Target, peroxisomal coenzyme A diphosphatase NUDT7-like isoform X1 from Hyperolius riggenbachi: MSVMTTAGAQAEDQQSLRKKLKTLMSRYNVGSRFANIPLQKASILLPVVIKEGRLHTILTVRSMKLSVMPGQVCFPGGRQDPGDQDYVETALRESREEIGLCPNQVEVIGNFVPCISMPPAVYVVTPVVGIVEDTFQPTSNPKEVTDVLCIPLEFFLSRDHCTVVVCMSEQ

Starting binder, a 73-residue minibinder: MSIIELAQELYKELKGLSEEEHKAKFDKMEERQEKAIKDVIKYGKPDPKYSEYNIFYNILFFLATLIKYVQNS

Backbone model:
């Protein structure tokens, strides 16, 4: 006999929402269709955190010391390095560097259609979707990141908040 | 149009769509990006008629999709 508790109910919400996220991604995942394009590549992580049955994401505030887009709000990410095996490795490597996210704290569930990033150079930017453990505690790299924000997704739809510019960390 | 206004218009539009209509809209977004990429490879820049939307629009579309089909379904 098990006793249902608040922790048990939240664990069931986690499992249900994770399954819904994976099912949704199976419809929108583009996989490797764009992986071999002869253009420079970058990736961002779109982190999804499930807290109390609500979806959240994680954003960075760029260091004011950076020459490009200081103080801007961005998703974790950056340019592909020669050692990266693919766009997923790029997203995870940059996330570890910027916010201390270890690969075992995130489950990548797919990626959706890339975009062209323009001047000064043309990049193909792949958004990689990952479910991040709700126990993850960000550790910002102060040379690159001033702050790390965990916000509910409804924030992007609210009339009441200030204009928040979501940008690529790779510019 | 501000990013906030764009996000609000996107979510309002998405709420009224069937799953089939929503998928069709995502497929068109993918098709537009594939064309833009091909144009960069061939001409060094995207065709202006297909470059209007950027990474912000695609991310907002995806976030609105998560809210509708995962959180509020």
């Amino acid at each position: 006999m098990s006793v249902m508790t608040t922790a048990g109910a939240q664990a069931e919400d986690q499992q249900s929402l994770r399954k819904k996220l994976k099912t949704l991604m199976s419809r929108y995942n583009v996989g490797s269709r764009f992986a071999n394009i002869p253009l420079q590549k970058a990736s961002i992580l779109l982190p999804v955190v499930i807290k109390e049955g609500r979806l959240h994401t994680i954003l960075t505030v760029r260091s004011m010391k950076l020459s490009v887009m200081p103080g801007q709000v961005c998703f974790p990410g950056g340019r592909q390095d020669p050692g990266d095996q693919d766009y997923v490795e790029t997203a995870l490597r940059e996330s570890r560097e910027e916010i201390g996210l270890c690969p075992n704290q995130v489950e990548v569930i797919g990626n959706f259609v890339p975009c062209i990033s323009m001047p000064p150079a043309v990049y193909v930017v792949t958004p990689v979707v990952g479910i991040v453990e709700d126990t993850f505690q960000p550790t910002s790299n102060p040379k690159e990141v001033t702050d790390v924000l965990c916000i509910p997704l409804e924030f992007f739809l609210s009339r009441d908040h200030c204009t928040v510019v979501v940008c690529m960390s790779e510019q | 149009m501000s990013i906030i206004e764009l996000a609000q218009e996107l979510y309002k539009e998405l709420k009224g769509l069937s799953e089939e209509e929503h998928k069709a809209k995502f497929d068109k977004m993918e098709e537009r990006q594939e064309k833009a990429i091909k144009d960069v490879i061939k001409y060094g820049k995207p065709d202006p008629k297909y470059s209007e939307y950027n990474i912000f629009y695609n991310i907002l579309f995806f976030l609105a999709t998560l809210i509708k089909y995962v959180q509020n379904s």

The binder's three helices cover a largely hydrophobic site. Helix 1 meets target F156 and L157, helix 2 runs from target Y28 past R33 to I116, and helix 3 lies across target L24, L46, F112 and L153. All structures and binding effects here are computational predictions, not measurements. Mutations are always in the binder, and the starting design serves as the current lead until a variant beats it.

## Positions 19 and 60

What happens to binding with E19Q and L60F? It is predicted to stay put, so neither is kept. Position 19 only grazes target R27, charged or not. The larger F60 settles against target F156, which leucine hardly reaches, but the added aromatic contact brings no net benefit.

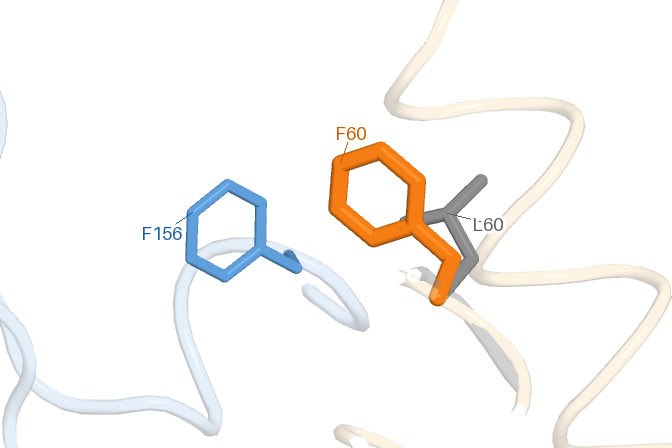
L60F beside target F156, with the old side chain gray, the new one orange and target residues blue. Here and below, any dashes link polar atoms that lie close in one sampled model; a bond that most other predictions lack is treated as absent in the text.

## Positions 36 and 62

Is the variant with A36S and F62L worth pursuing? Yes, it is predicted to bind better and becomes the current lead. S36 brushes target I116, where alanine has no steady contact. L62 keeps target F112 but gives up the phenylalanine's contacts with M25 and V129, while binder F26, M29 and E30 gain contacts. A smaller side chain at 62 may let helix 2 sit more snugly, though the two mutations cannot be separated.

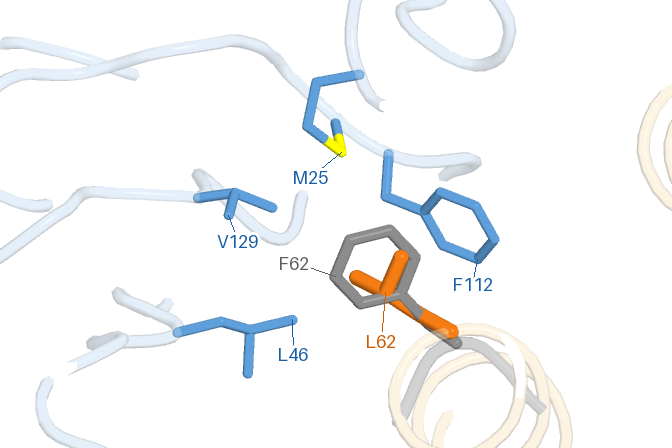
F62L with target M25, L46, F112 and V129.

## Positions 4 and 51

Which direction does binding move with I4Q and S51T? Nowhere; the prediction stays flat and the current lead stands. I4 skims target S158 and H161, whereas the glutamine amide hydrogen-bonds to the backbone of target C162. Such an exposed bond may merely replace one to water. Loop position 51 has no lasting target contact either way.

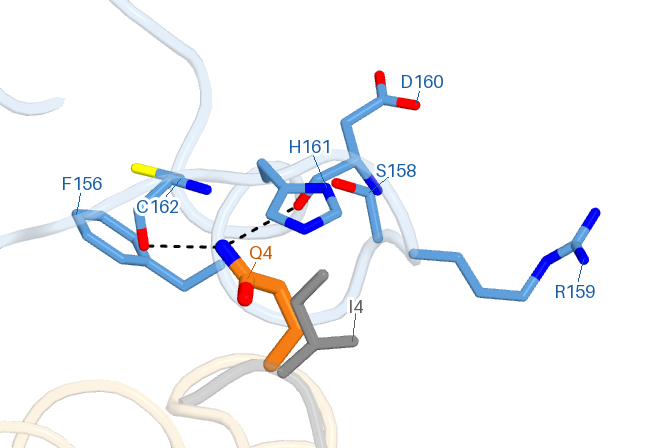
I4Q near target F156 and the stretch from S158 to C162.

## Positions 59 and 66

Assume I59V and L66R are introduced. Is binding predicted to drop? Yes, sharply, and both are discarded. The binder shifts on the target. I59 rests against target L46 and F75, but the shorter valine meets F112 instead. Position 66 leaves target L153 for L24. Burying arginine among leucines is probably costly, and valine may underfill its pocket.

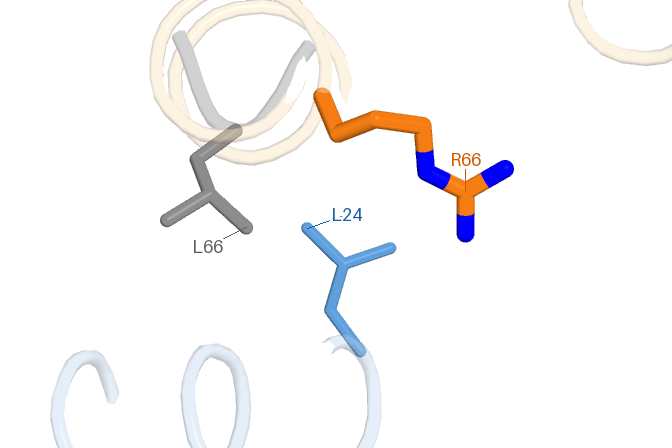
L66R near target L24, with the old binder laid onto the new pose.

## Positions 33 and 62

Do Q33S and L62I give better affinity than the current lead has? No, predicted affinity is about equal, and neither is retained. Serine trades the glutamine's contacts with target V113 and C115 for a hydrogen bond to the P114 backbone, perhaps an even exchange. Isoleucine at 62 touches target F112 just as leucine does.

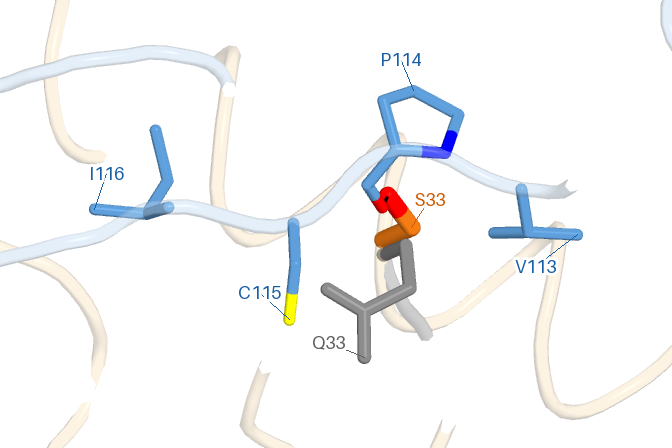
Q33S beside target V113, P114, C115 and I116.

## Positions 22 and 30

Do H22L and E30T make this a better binder? No, a worse one by prediction, so both are dropped. H22 lies against target Y28 and hydrogen-bonds to it, while leucine hardly reaches the ring. T30 touches target F34 and V113 but cannot replace the glutamate's salt bridge to target R33. Either lost polar interaction could explain the decline.

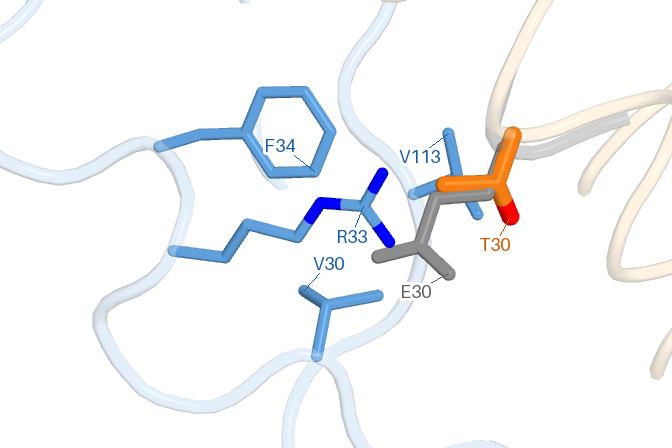
E30T with target V30, R33, F34 and V113.

## Positions 4 and 71

Suppose I4Q is paired with Q71K: what happens to binding? The modelled binding holds steady, leaving the current lead in place. Q4 hydrogen-bonds to the backbone of target D160 and C162. K71 forms a salt bridge with target E154, but forfeits the glutamine's contacts with target R54 and L55, including a backbone hydrogen bond. Gains and losses seem to cancel.

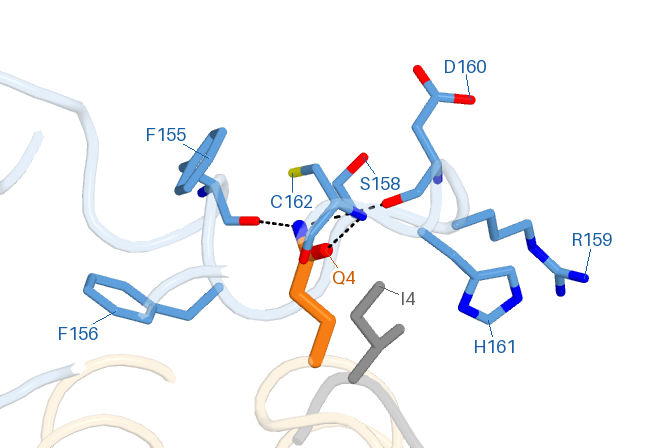
I4Q with target F155, F156 and S158 through C162.

## Positions 4 and 33

Is the variant with I4Q and Q33T worth pursuing? Yes, its predicted binding is stronger, and it becomes the current lead. Q4 again bonds to the target C162 backbone. T33 gives up target C115 but nestles against F34, V113 and P114 and hydrogen-bonds to the P114 backbone. Binder N58 also gains bonds to the backbone of target V113 and P114.

Threonine offers serine's hydroxyl plus a methyl group, which may suit this mix of backbone and nonpolar surface. The earlier variants with I4Q were level, which hints that T33 matters more, but it is never tested alone.

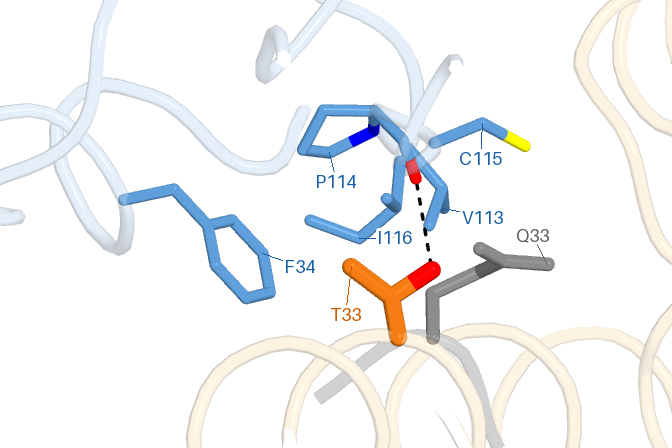
Q33T with target F34 and V113 through I116.

## Positions 29 and 65

Which way does binding move with M29I and T65D? Steeply downward in the prediction, so neither is kept. M29 spans target F112 and V113, while the shorter, branched isoleucine reaches only V113. D65 adds a hydrogen bond to target Y28, but it puts a charge against target L24, where threonine sat. The cost of stripping water from that carboxylate may outweigh the new bond.

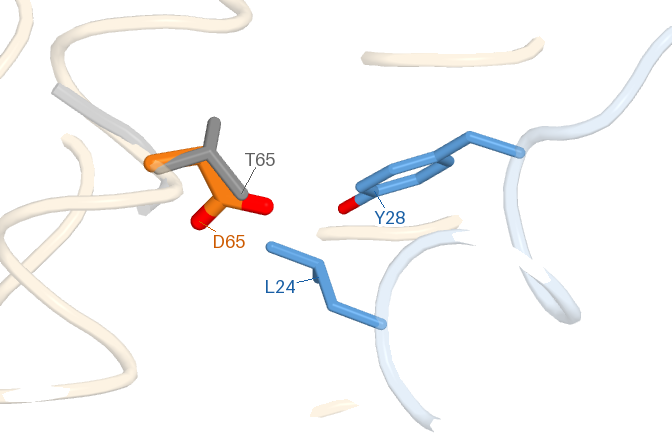
T65D beside target L24 and Y28.

## Positions 56 and 67

Assume F56K and I67L are introduced. Is binding predicted to drop? No, it is predicted to stay level, and the current lead is unchanged. Position 56 moves from target V166 to M168, so its aromatic ring appears dispensable. L67 preserves the isoleucine's hydrophobic contacts with target L153 and L157 and also reaches E154.

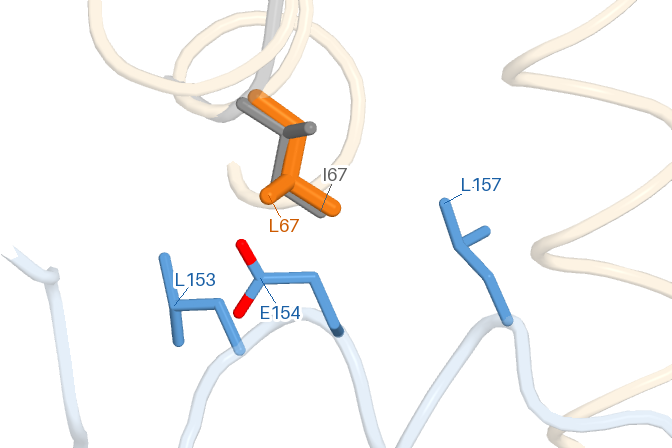
I67L with target L153, E154 and L157.

## Positions 66 and 73

Do L66M and S73N improve affinity over the current lead? No, computed affinity is much the same, and both are set aside. Flexible methionine keeps the leucine's contact with target L153 and extends to L21, L24 and V48. This pocket seems to accept another nonpolar chain without rewarding the extra reach. Position 73 only skims target K20 in either form.

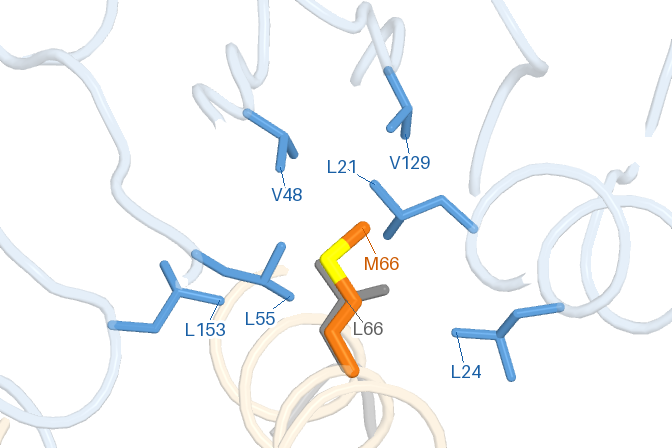
L66M among target L21, L24, V48, L55, V129 and L153.

## Positions 11 and 19

Do Y11F and E19D make a better binder? No, it is predicted to be no different, so neither carries forward. The ring at 11 leans on target L157 with or without its hydroxyl. The shorter D19 loses a faint contact with target R27 that probably contributes little.

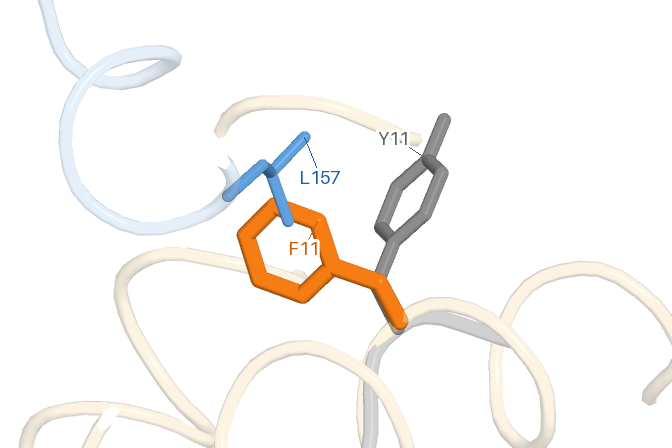
Y11F beside target L157.

## Positions 59 and 61

What happens to binding with I59F and F61T? Predicted binding falls a long way, and both are rejected. I59 fits among target I44, L46 and F75, but phenylalanine retains only F75, suggesting a poor match in shape. T61 loses the ring's contact with target F112 and finds no replacement. Both changes thin the hydrophobic center, and either could be responsible.

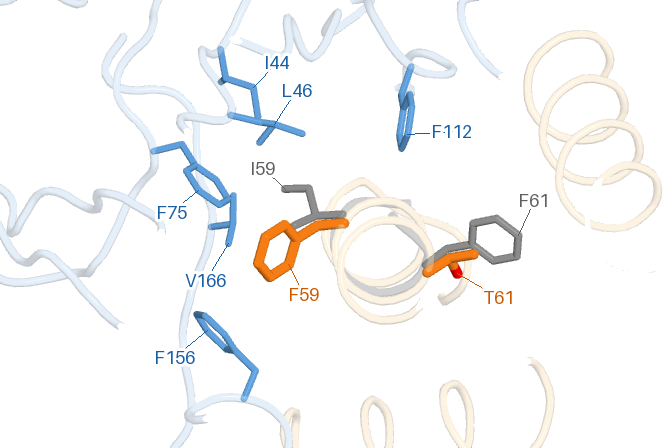
I59F and F61T with target I44, L46, F75, F112, F156 and V166.

## Positions 61 and 63

Is the variant with F61Y and L63K worth pursuing? Not for binding, which is predicted to be unchanged, so the current lead stays. Y61 keeps target F112 and adds Y28. K63 loses target F156 but remains against L153, perhaps through the nonpolar stem of its side chain. The contacts do not settle whether both mutations are harmless or one offsets the other.

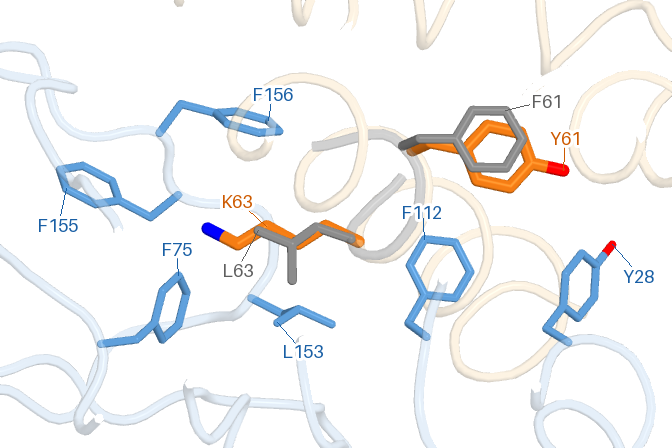
L63K and F61Y with target Y28, F75, F112, L153, F155 and F156.

## Positions 33 and 70

Which direction does binding move with T33D and V70E? Downward, as modelled, and neither is adopted. D33 keeps only target V113, losing F34 and the hydrogen bond to P114. E70 gains a salt bridge with target R54 and a bond to the L55 backbone, but abandons the valine's contacts with target K20, L21 and L24 and approaches the like-charged E154. Lost packing and repulsion plausibly outweigh the new bonds.

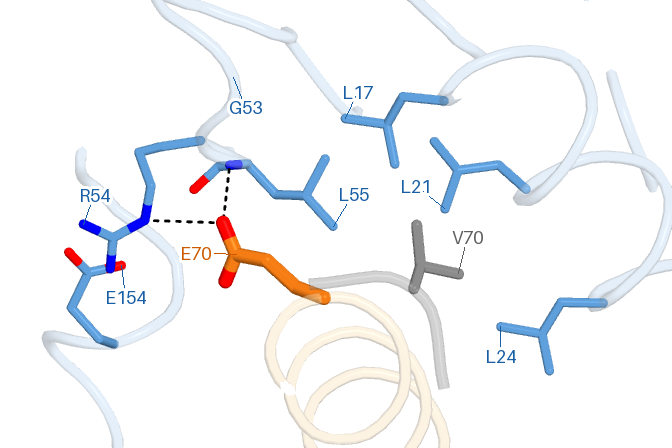
V70E with target L17, L21, L24, G53, R54, L55 and E154.

## What the target asks of a binder

The best design carries I4Q, Q33T, A36S and F62L. Its interface is modelled with confidence, and it is predicted to bind far better than the start.

Best design: MSIQELAQELYKELKGLSEEEHKAKFDKMEERTEKSIKDVIKYGKPDPKYSEYNIFYNILFLLATLIKYVQNS

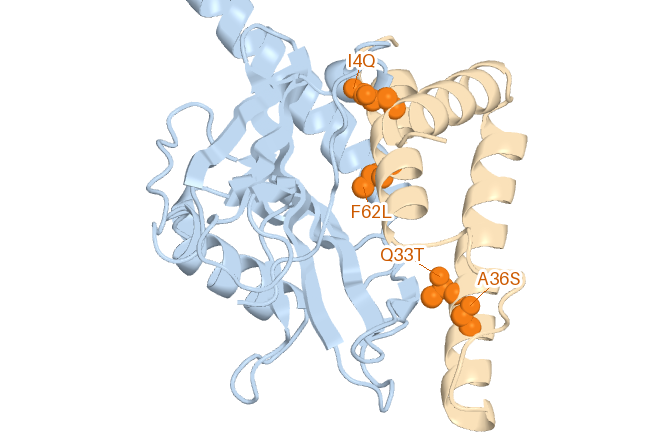
The final complex, with the target pale blue, the binder pale orange and side chains that differ from the start as orange spheres.

Because mutations come in pairs, single-position preferences are inferences. The predictions favor a well-fitted nonpolar face on binder helix 3: isoleucine at 59 for target I44, L46 and F75, an aromatic ring at 61 and leucine or isoleucine at 62 for target F112, leucine or methionine at 66 for target L153, and valine at 70 for target L21 and L24.

On helix 2, they favor H22 beside target Y28, M29 across target F112 and V113, E30 paired with target R33, and threonine at 33 to combine packing with a bond to the target P114 backbone. Binder positions 19, 51, 56 and 73 appear tolerant of the changes tried.

They disfavor resizing binder I59, removing the ring at 61, and placing charges at 33, 65, 66 or 70, even where a new hydrogen bond or salt bridge forms.